# Designing a minibinder against a Virgibacillus nucleotidyltransferase

The target is a nucleotidyltransferase family protein from Virgibacillus, or possibly one domain of it. The site lies mostly toward the end of its chain, where helices and loops present a mix of nonpolar, polar and charged groups.

Target sequence: MISSLVMYITDTLNATKGTWGIGGSQLLYQYGIVDEVHDLDLIIPDNEVQLFTGAMRCIGTEKDVQKKHPFLTTYFFKFCVDQLEVDVMSEFKIGHSDGVYTYAFTKNSIVEHQIKGKKVPFCKLEDWFILYQLIPGRERKVKQLENYFLGNGICYPSILLAAIEENLPLQMKKRIQTVLDNTIEANGNWKSK

Starting binder: NPFSSEAAEMFIEQLARNLEEAMEFLEENGGDDDDDEEARRKEKRLMERFMEYAERMLRRAQQ

Co-folded model of the target and the binder:
């Protein structure tokens, strides 16, 4: 269940009327893929950075940030809200052996969920499946997403199909194609209720 | 009957949503700049891949 602190942050960000989305472990938690969430990852468009950082400064303490390879994200901020660490990112960019992958965040990058009578915008699992493969040390989350897709199908095949057309590592493209292939039967299992 | 009314409606609806999402994705992520030839080539390749994917799903549903 989403925490009251995350719902409070959601109220604050929804009041901006800007476009934003919850990613990372809180997204995976929403779908039952992980059991615990210890931080909050937020994605915003780069043309709304001042709007969202202004809102976050009203409710939390901004912390120093040191960007590390492979992260090339244009805007990266870190806040602490009542002991919850909150990362706010725009133009989420990750370097890899074959180039730079940009998470193109738009209005179509989110799915709104109705939680306790409020609209809570979440990123799409397919986008984070790609991102986690590019972030070192995230193999467990990649496998958890694969297992989720195998059991439930994929909702946004165009995201994975577009990723294959990007200049990504070959092994990553093969992994994405395998997910597409292995979930065709699950997506097409319409004969069961 | 593999195409009972309810089950067939669910499958067709899912395929329609997937197609609609692919078209929206192309509009948002690849089709804004008329002068960007590489973006147009990526759009064409993406549509081709989506059509192949949809065809595979239809064949699996008919088995």
């Amino acid at each position: 269940m989403i925490s009251s602190l995350v719902m409070y942050i959601t109220d604050t960000l929804n009041a901006t009327k800007g476009t934003w989305g919850i990613g990372g472990s809180q997204l995976l938690y929403q779908y039952g893929i992980v059991d615990e969430v210890h931080d909050l990852d937020l994605i915003i468009p780069d043309n709304e950075v001042q709007l969202f950082t202004g809102a976050m400064r009203c409710i939390g303490t901004e912390k120093d940030v040191q960007k590390k390879h492979p992260f090339l994200t244009t805007y990266f901020f870190k806040f602490c809200v009542d002991q919850l660490e909150v990362d706010v990112m725009s133009e989420f960019k990750i370097g890899h052996s074959d180039g730079v992958y940009t998470y193109a965040f738009t209005k179509n990058s989110i799915v709104e969920h109705q939680i306790k009578g409020k609209k809570v915008p979440f990123c799409k699992l397919e986008d984070w499946f790609i991102l986690y493969q590019l972030i070192p040390g995230r193999e467990r989350k990649v496998k958890q997403l694969e297992n989720y897709f195998l059991g439930n199908g994929i909702c946004y095949p165009s995201i994975l199909l577009a990723a294959i057309e990007e200049n990504l590592p070959l092994q990553m493209k093969k992994r994405i194609q395998t997910v597409l292939d292995n979930t065709i039967e699950a997506n097409g299992n319409w004969k069961s209720k | 009957n593999p195409f009972s009314s309810e089950a067939a409606e669910m499958f067709i609806e899912q395929l329609a949503r997937n197609l609609e999402e692919a078209m929206e994705f192309l509009e948002e992520n690849g089709g804004d700049d008329d002068d960007d030839e590489e973006a147009r080539r990526k759009e064409k390749r993406l549509m081709e891949r989506f059509m192949e994917y949809a065809e595979r799903m239809l064949r699996r549903a008919q088995q």

All the structures and binding outcomes here come from modeled complexes, and none is measured. The starting binder has 63 residues and no reliable modeled position on the target. Each design modifies the best design so far and is compared with it.

## Design 1: K42->R

What does swapping one positive side chain for another do in the binder's second helix? Without a settled pose, K42 has no known partner.

Prediction: Computed binding stays about level. The binder still has no dependable position, and the starting design is kept.

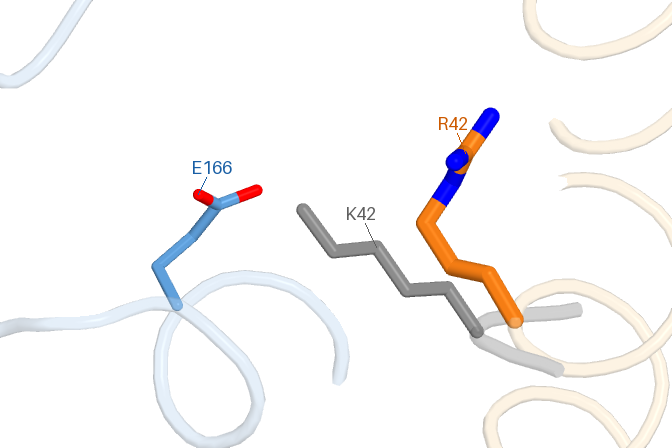
Binder K42->R near target E166, with the old side chain gray, the new one orange and target residues blue. In every panel, a dashed line is a polar contact in that particular model; the description keeps to bonds found in a majority of the models.

## Design 2: N18->D

What happens when an amide in the first helix becomes an acid of similar size? N18 has no contacts that can be assigned yet.

Prediction: Computed binding goes up, making this the best design so far. A pose emerges in which D18 rests against target Y156 and S158 and hydrogen bonds to the backbone and side chain of S158. Aspartate often caps exposed backbone NH groups near the start of a helix, and probably does so here.

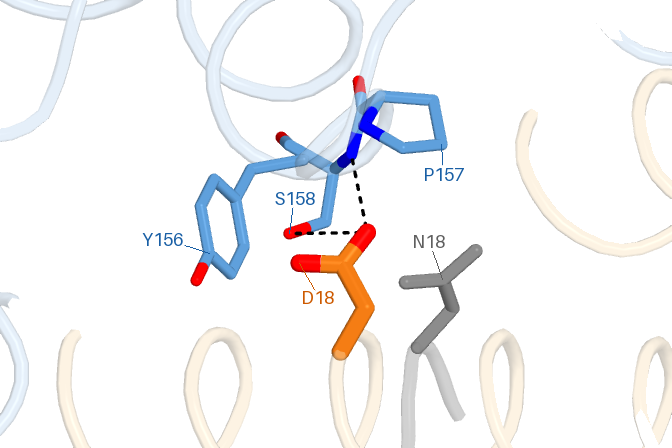
N18->D beside target Y156, P157 and S158, with the old binder laid onto the new pose.

## Design 3: E24->S

How does a shorter polar residue fare at position 24? In the first helix, E24 hydrogen bonds to target N108.

Prediction: There is little change in computed binding, and E24 stays. Serine makes no lasting contact, which suggests the hydrogen bond contributes little.

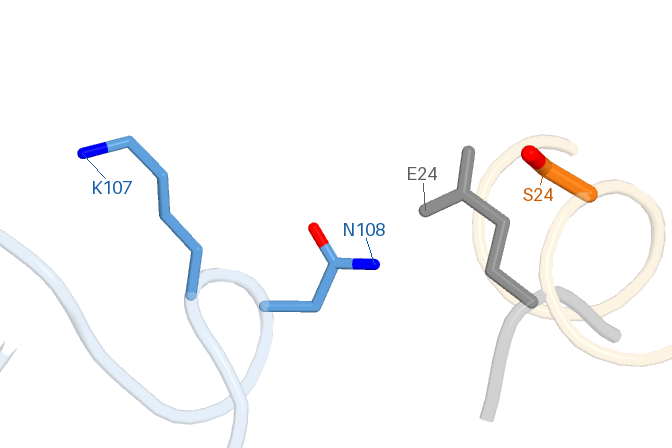
E24->S near target K107 and N108.

## Design 4: R45->H

What does histidine do in place of arginine? R45, in the second helix, lies against target E165 and forms a salt bridge with it.

Prediction: Computed binding holds about steady, so R45 remains. H45 still touches E165 and hydrogen bonds to it, which may make up for the salt bridge.

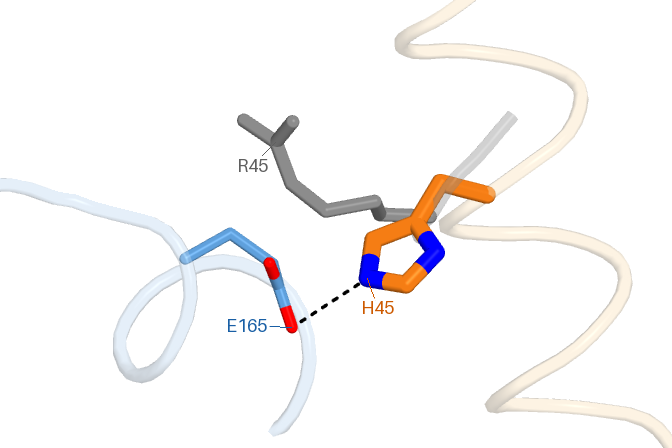
R45->H beside target E165.

## Design 5: L15->Q

How does the first helix respond to a polar residue at position 15? L15 sits against target P157.

Prediction: Computed binding goes down, and L15 is retained. The pose becomes uncertain, probably because a polar amide covers proline's nonpolar ring less well than leucine does.

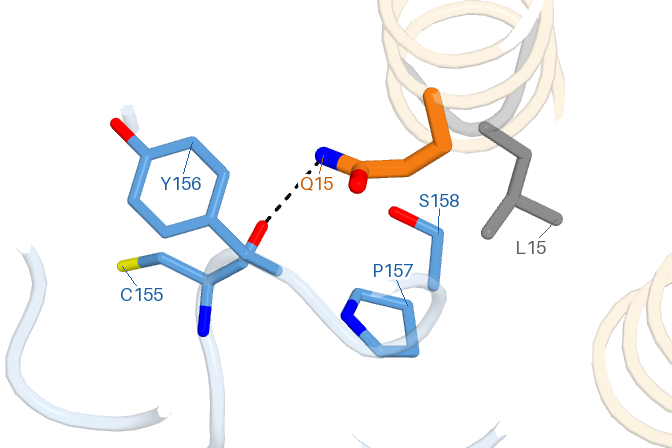
L15->Q near target C155, Y156, P157 and S158.

## Design 6: D18->E

What if the acid at position 18 grows by one carbon? D18 contacts target Y156 and hydrogen bonds to S158.

Prediction: Computed binding goes down sharply, so D18 stays. No reliable pose remains. The charge is the same, so the extra length likely puts the carboxylate out of register with S158.

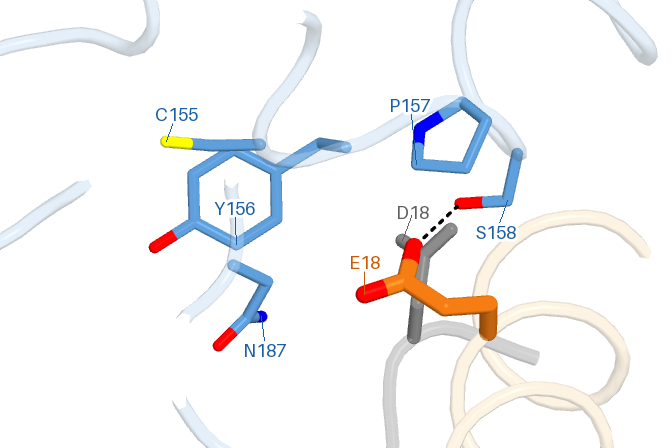
D18->E near target Y156, P157 and S158.

## Design 7: D18->Q

And what about a longer, neutral side chain there? Glutamine replaces the aspartate that sits against target Y156 and S158.

Prediction: The result is a drop in computed binding, and D18 is kept. Q18 touches target P157 and hydrogen bonds to the I154 backbone instead, while binder E21 and E24 leave target N108. Taken with asparagine and glutamate, this suggests the position needs both short reach and negative charge.

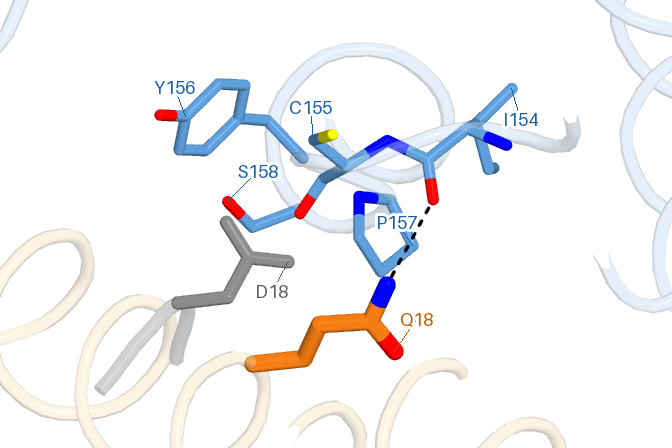
D18->Q near target I154, Y156, P157 and S158.

## Design 8: Q14->F, D18->V and Y53->M

What do three nonpolar replacements do together? In the first helix, Q14 grazes target C155 and D18 bonds to S158. In the second, Y53 lies against target P157 and L180 and hydrogen bonds to N187.

Prediction: Computed binding goes far down, and all three are discarded. The model no longer settles on a pose. Valine cannot make aspartate's hydrogen bonds, a plausible cause, but the effects cannot be separated.

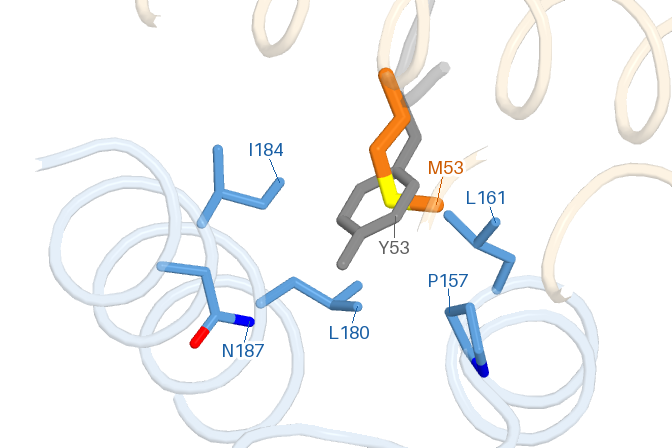
Y53->M near target P157, L161, L180 and N187.

## Design 9: F25->I

How does a branched side chain compare with a ring in the first helix? F25 rests on target A104.

Prediction: Up goes computed binding, and this becomes the best design so far. I25 meets target N108 instead, and binder D18 adds contact with P157, though F50 leaves S158. The smaller residue may let the helix seat more comfortably.

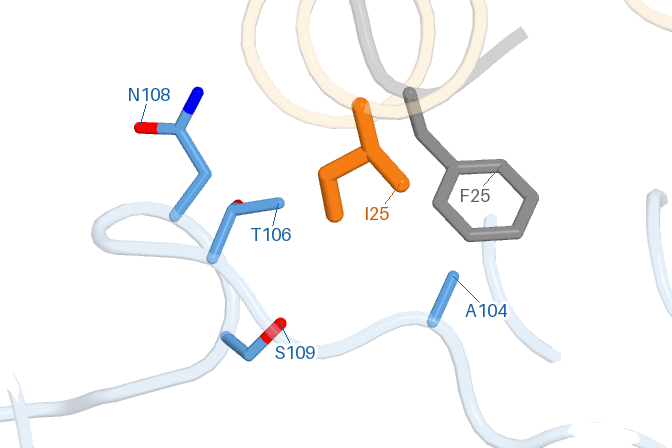
F25->I near target A104, T106, N108 and S109.

## Design 10: M10->E, Q14->H and M57->Q

What comes of changing both helices near the binder's termini? M10 and Q14 have no persistent contacts, and M57 only brushes target N187.

Prediction: Computed binding goes up, and all three carry forward. E10 and H14 lie against target W190, and H14 also contacts C155 and Y156 and hydrogen bonds to the C155 backbone. Q57 bonds to the backbone of target T183 and E185, while binder F11 and Y53 gain contact with E185. Polar side chains likely suit the exposed backbone of these loops, though no single substitution can take the credit.

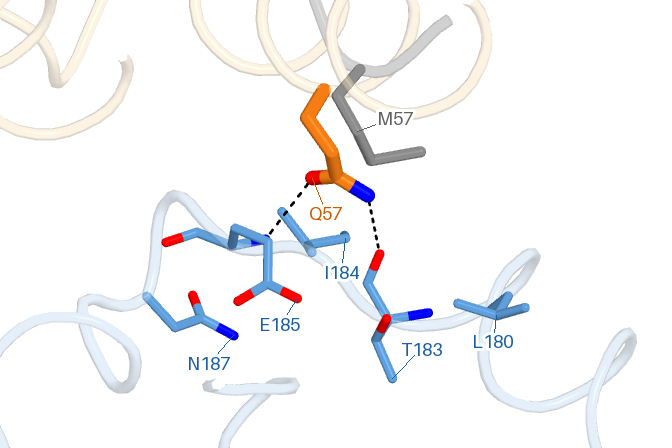
M57->Q near target T183, I184, E185 and N187.

## Design 11: L19->M, K42->R and F50->W

How do three conservative swaps combine? L19, in the first helix, grazes target S158. In the second, K42 forms a salt bridge with target E166 and F50 sits on L161.

Prediction: This set sends computed binding down and is dropped. M19 still only grazes S158, R42 loses the salt bridge, and W50 hardly reaches L161. Binder D18 also loses target P157. Tryptophan's bulk or the missing charge pair could be responsible.

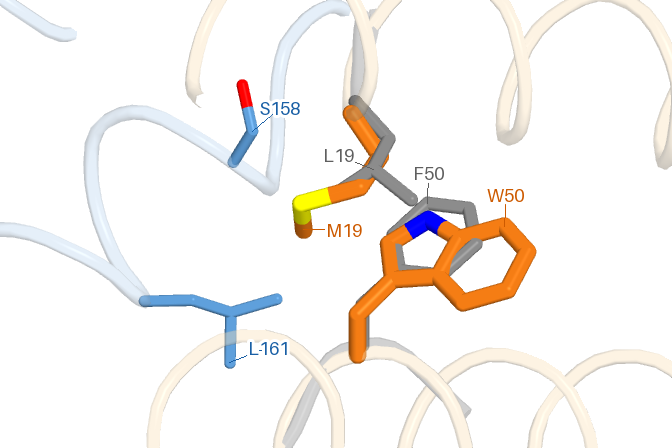
F50->W and L19->M near target S158 and L161.

## Design 12: E21->K

What does a charge reversal do in the first helix? E21 touches target N108 and forms a salt bridge with K124.

Prediction: Computed binding goes down, so E21 stays. K21 keeps the N108 contact but loses the salt bridge, and probably repels the positive K124.

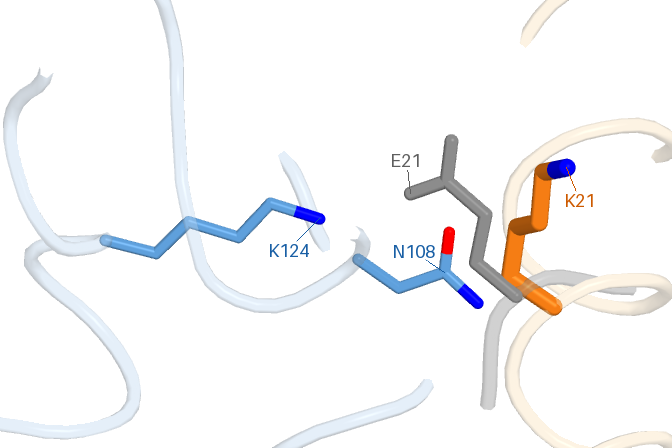
E21->K beside target N108 and K124.

## Design 13: P2->W, H14->M and D18->A

What follows from changing the opening loop and first helix together? P2 brushes target A186, H14 bonds to the C155 backbone and contacts Y156 and W190, and D18 bonds to S158.

Prediction: Computed binding goes down steeply, and none is kept. The binder shifts: W2 finds no steady partner, M14 moves to target E185, and A18 only skims P157 and S158. Binder E10 and F11 lose target W190. Removing the hydrogen bonds at 14 and 18 is a likely cause, though neither change is isolated here.

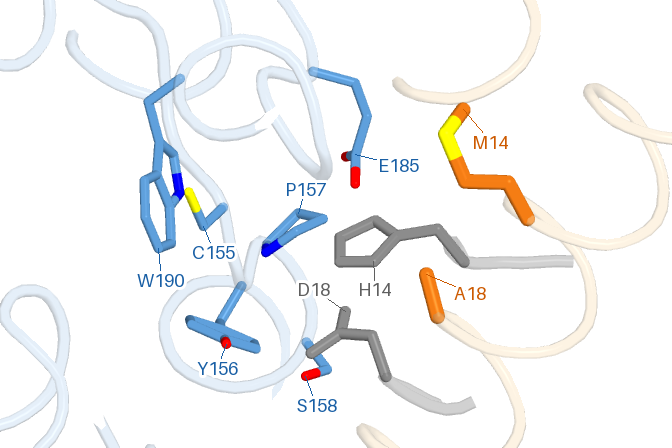
H14->M and D18->A near target C155, Y156, S158, E185 and W190.

## Design 14: F50->V

How does a smaller nonpolar residue fare in the second helix? F50 lies against target L161.

Prediction: Computed binding goes up, giving a new best design so far. V50 sits against target S158, while binder A22 loses that contact and R49 packs less against E165. The contacts alone do not explain the gain, though relief of crowding would fit the earlier tryptophan design.

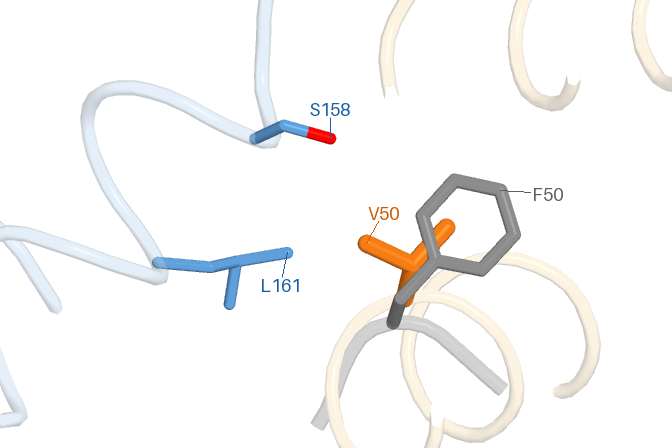
F50->V near target S158 and L161.

## Design 15: R49->L

What happens when a charged residue in the second helix turns nonpolar? R49 touches target L161 and forms a salt bridge with E165.

Prediction: Computed binding is essentially unchanged, and R49 remains. Leucine lies against both L161 and E165, so packing may offset the lost salt bridge.

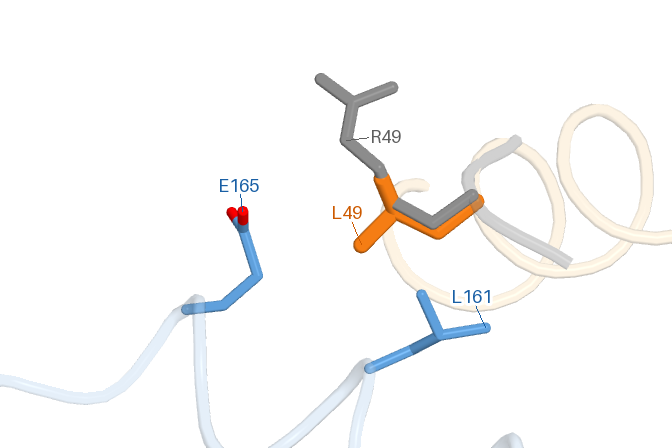
R49->L beside target L161 and E165.

## The final design

Design 14 is the best overall, carrying M10->E, Q14->H, N18->D, F25->I, F50->V and M57->Q. Its predicted binding is far better than the starting design's, and its interface is modeled with confidence.

Final binder: NPFSSEAAEEFIEHLARDLEEAMEILEENGGDDDDDEEARRKEKRLMERVMEYAERQLRRAQQ

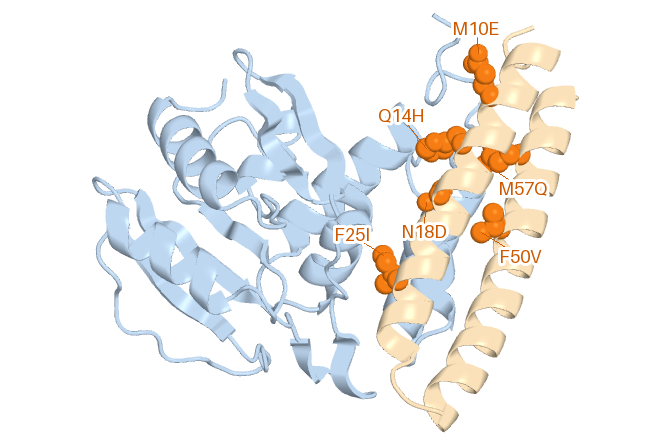
The final complex, with the target pale blue, the binder pale orange and side chains that differ from the start as orange spheres.

## What this target wants from a binder

The predictions favor an interface centered on target P157 and S158. Binder position 18 does best as aspartate, bonded to S158, with nonpolar L15 covering P157. Binder L46 and Y53 extend the packing over target L161, though neither is tested alone.

Around this center, the models favor an acid at binder position 21 facing target K124, and nonpolar residues smaller than phenylalanine at 25 and 50. Binder H14 and Q57, adopted together with E10, hydrogen bond to the target's loop backbone, while F11 rests on target W190.

Binder E24, R45 and R49 each tolerate the substitution tried, so their contacts look individually less important. The changes to avoid, by these predictions, are lengthening or neutralizing D18, making position 15 polar, placing a positive charge at 21 and, less certainly, adding bulk at 50.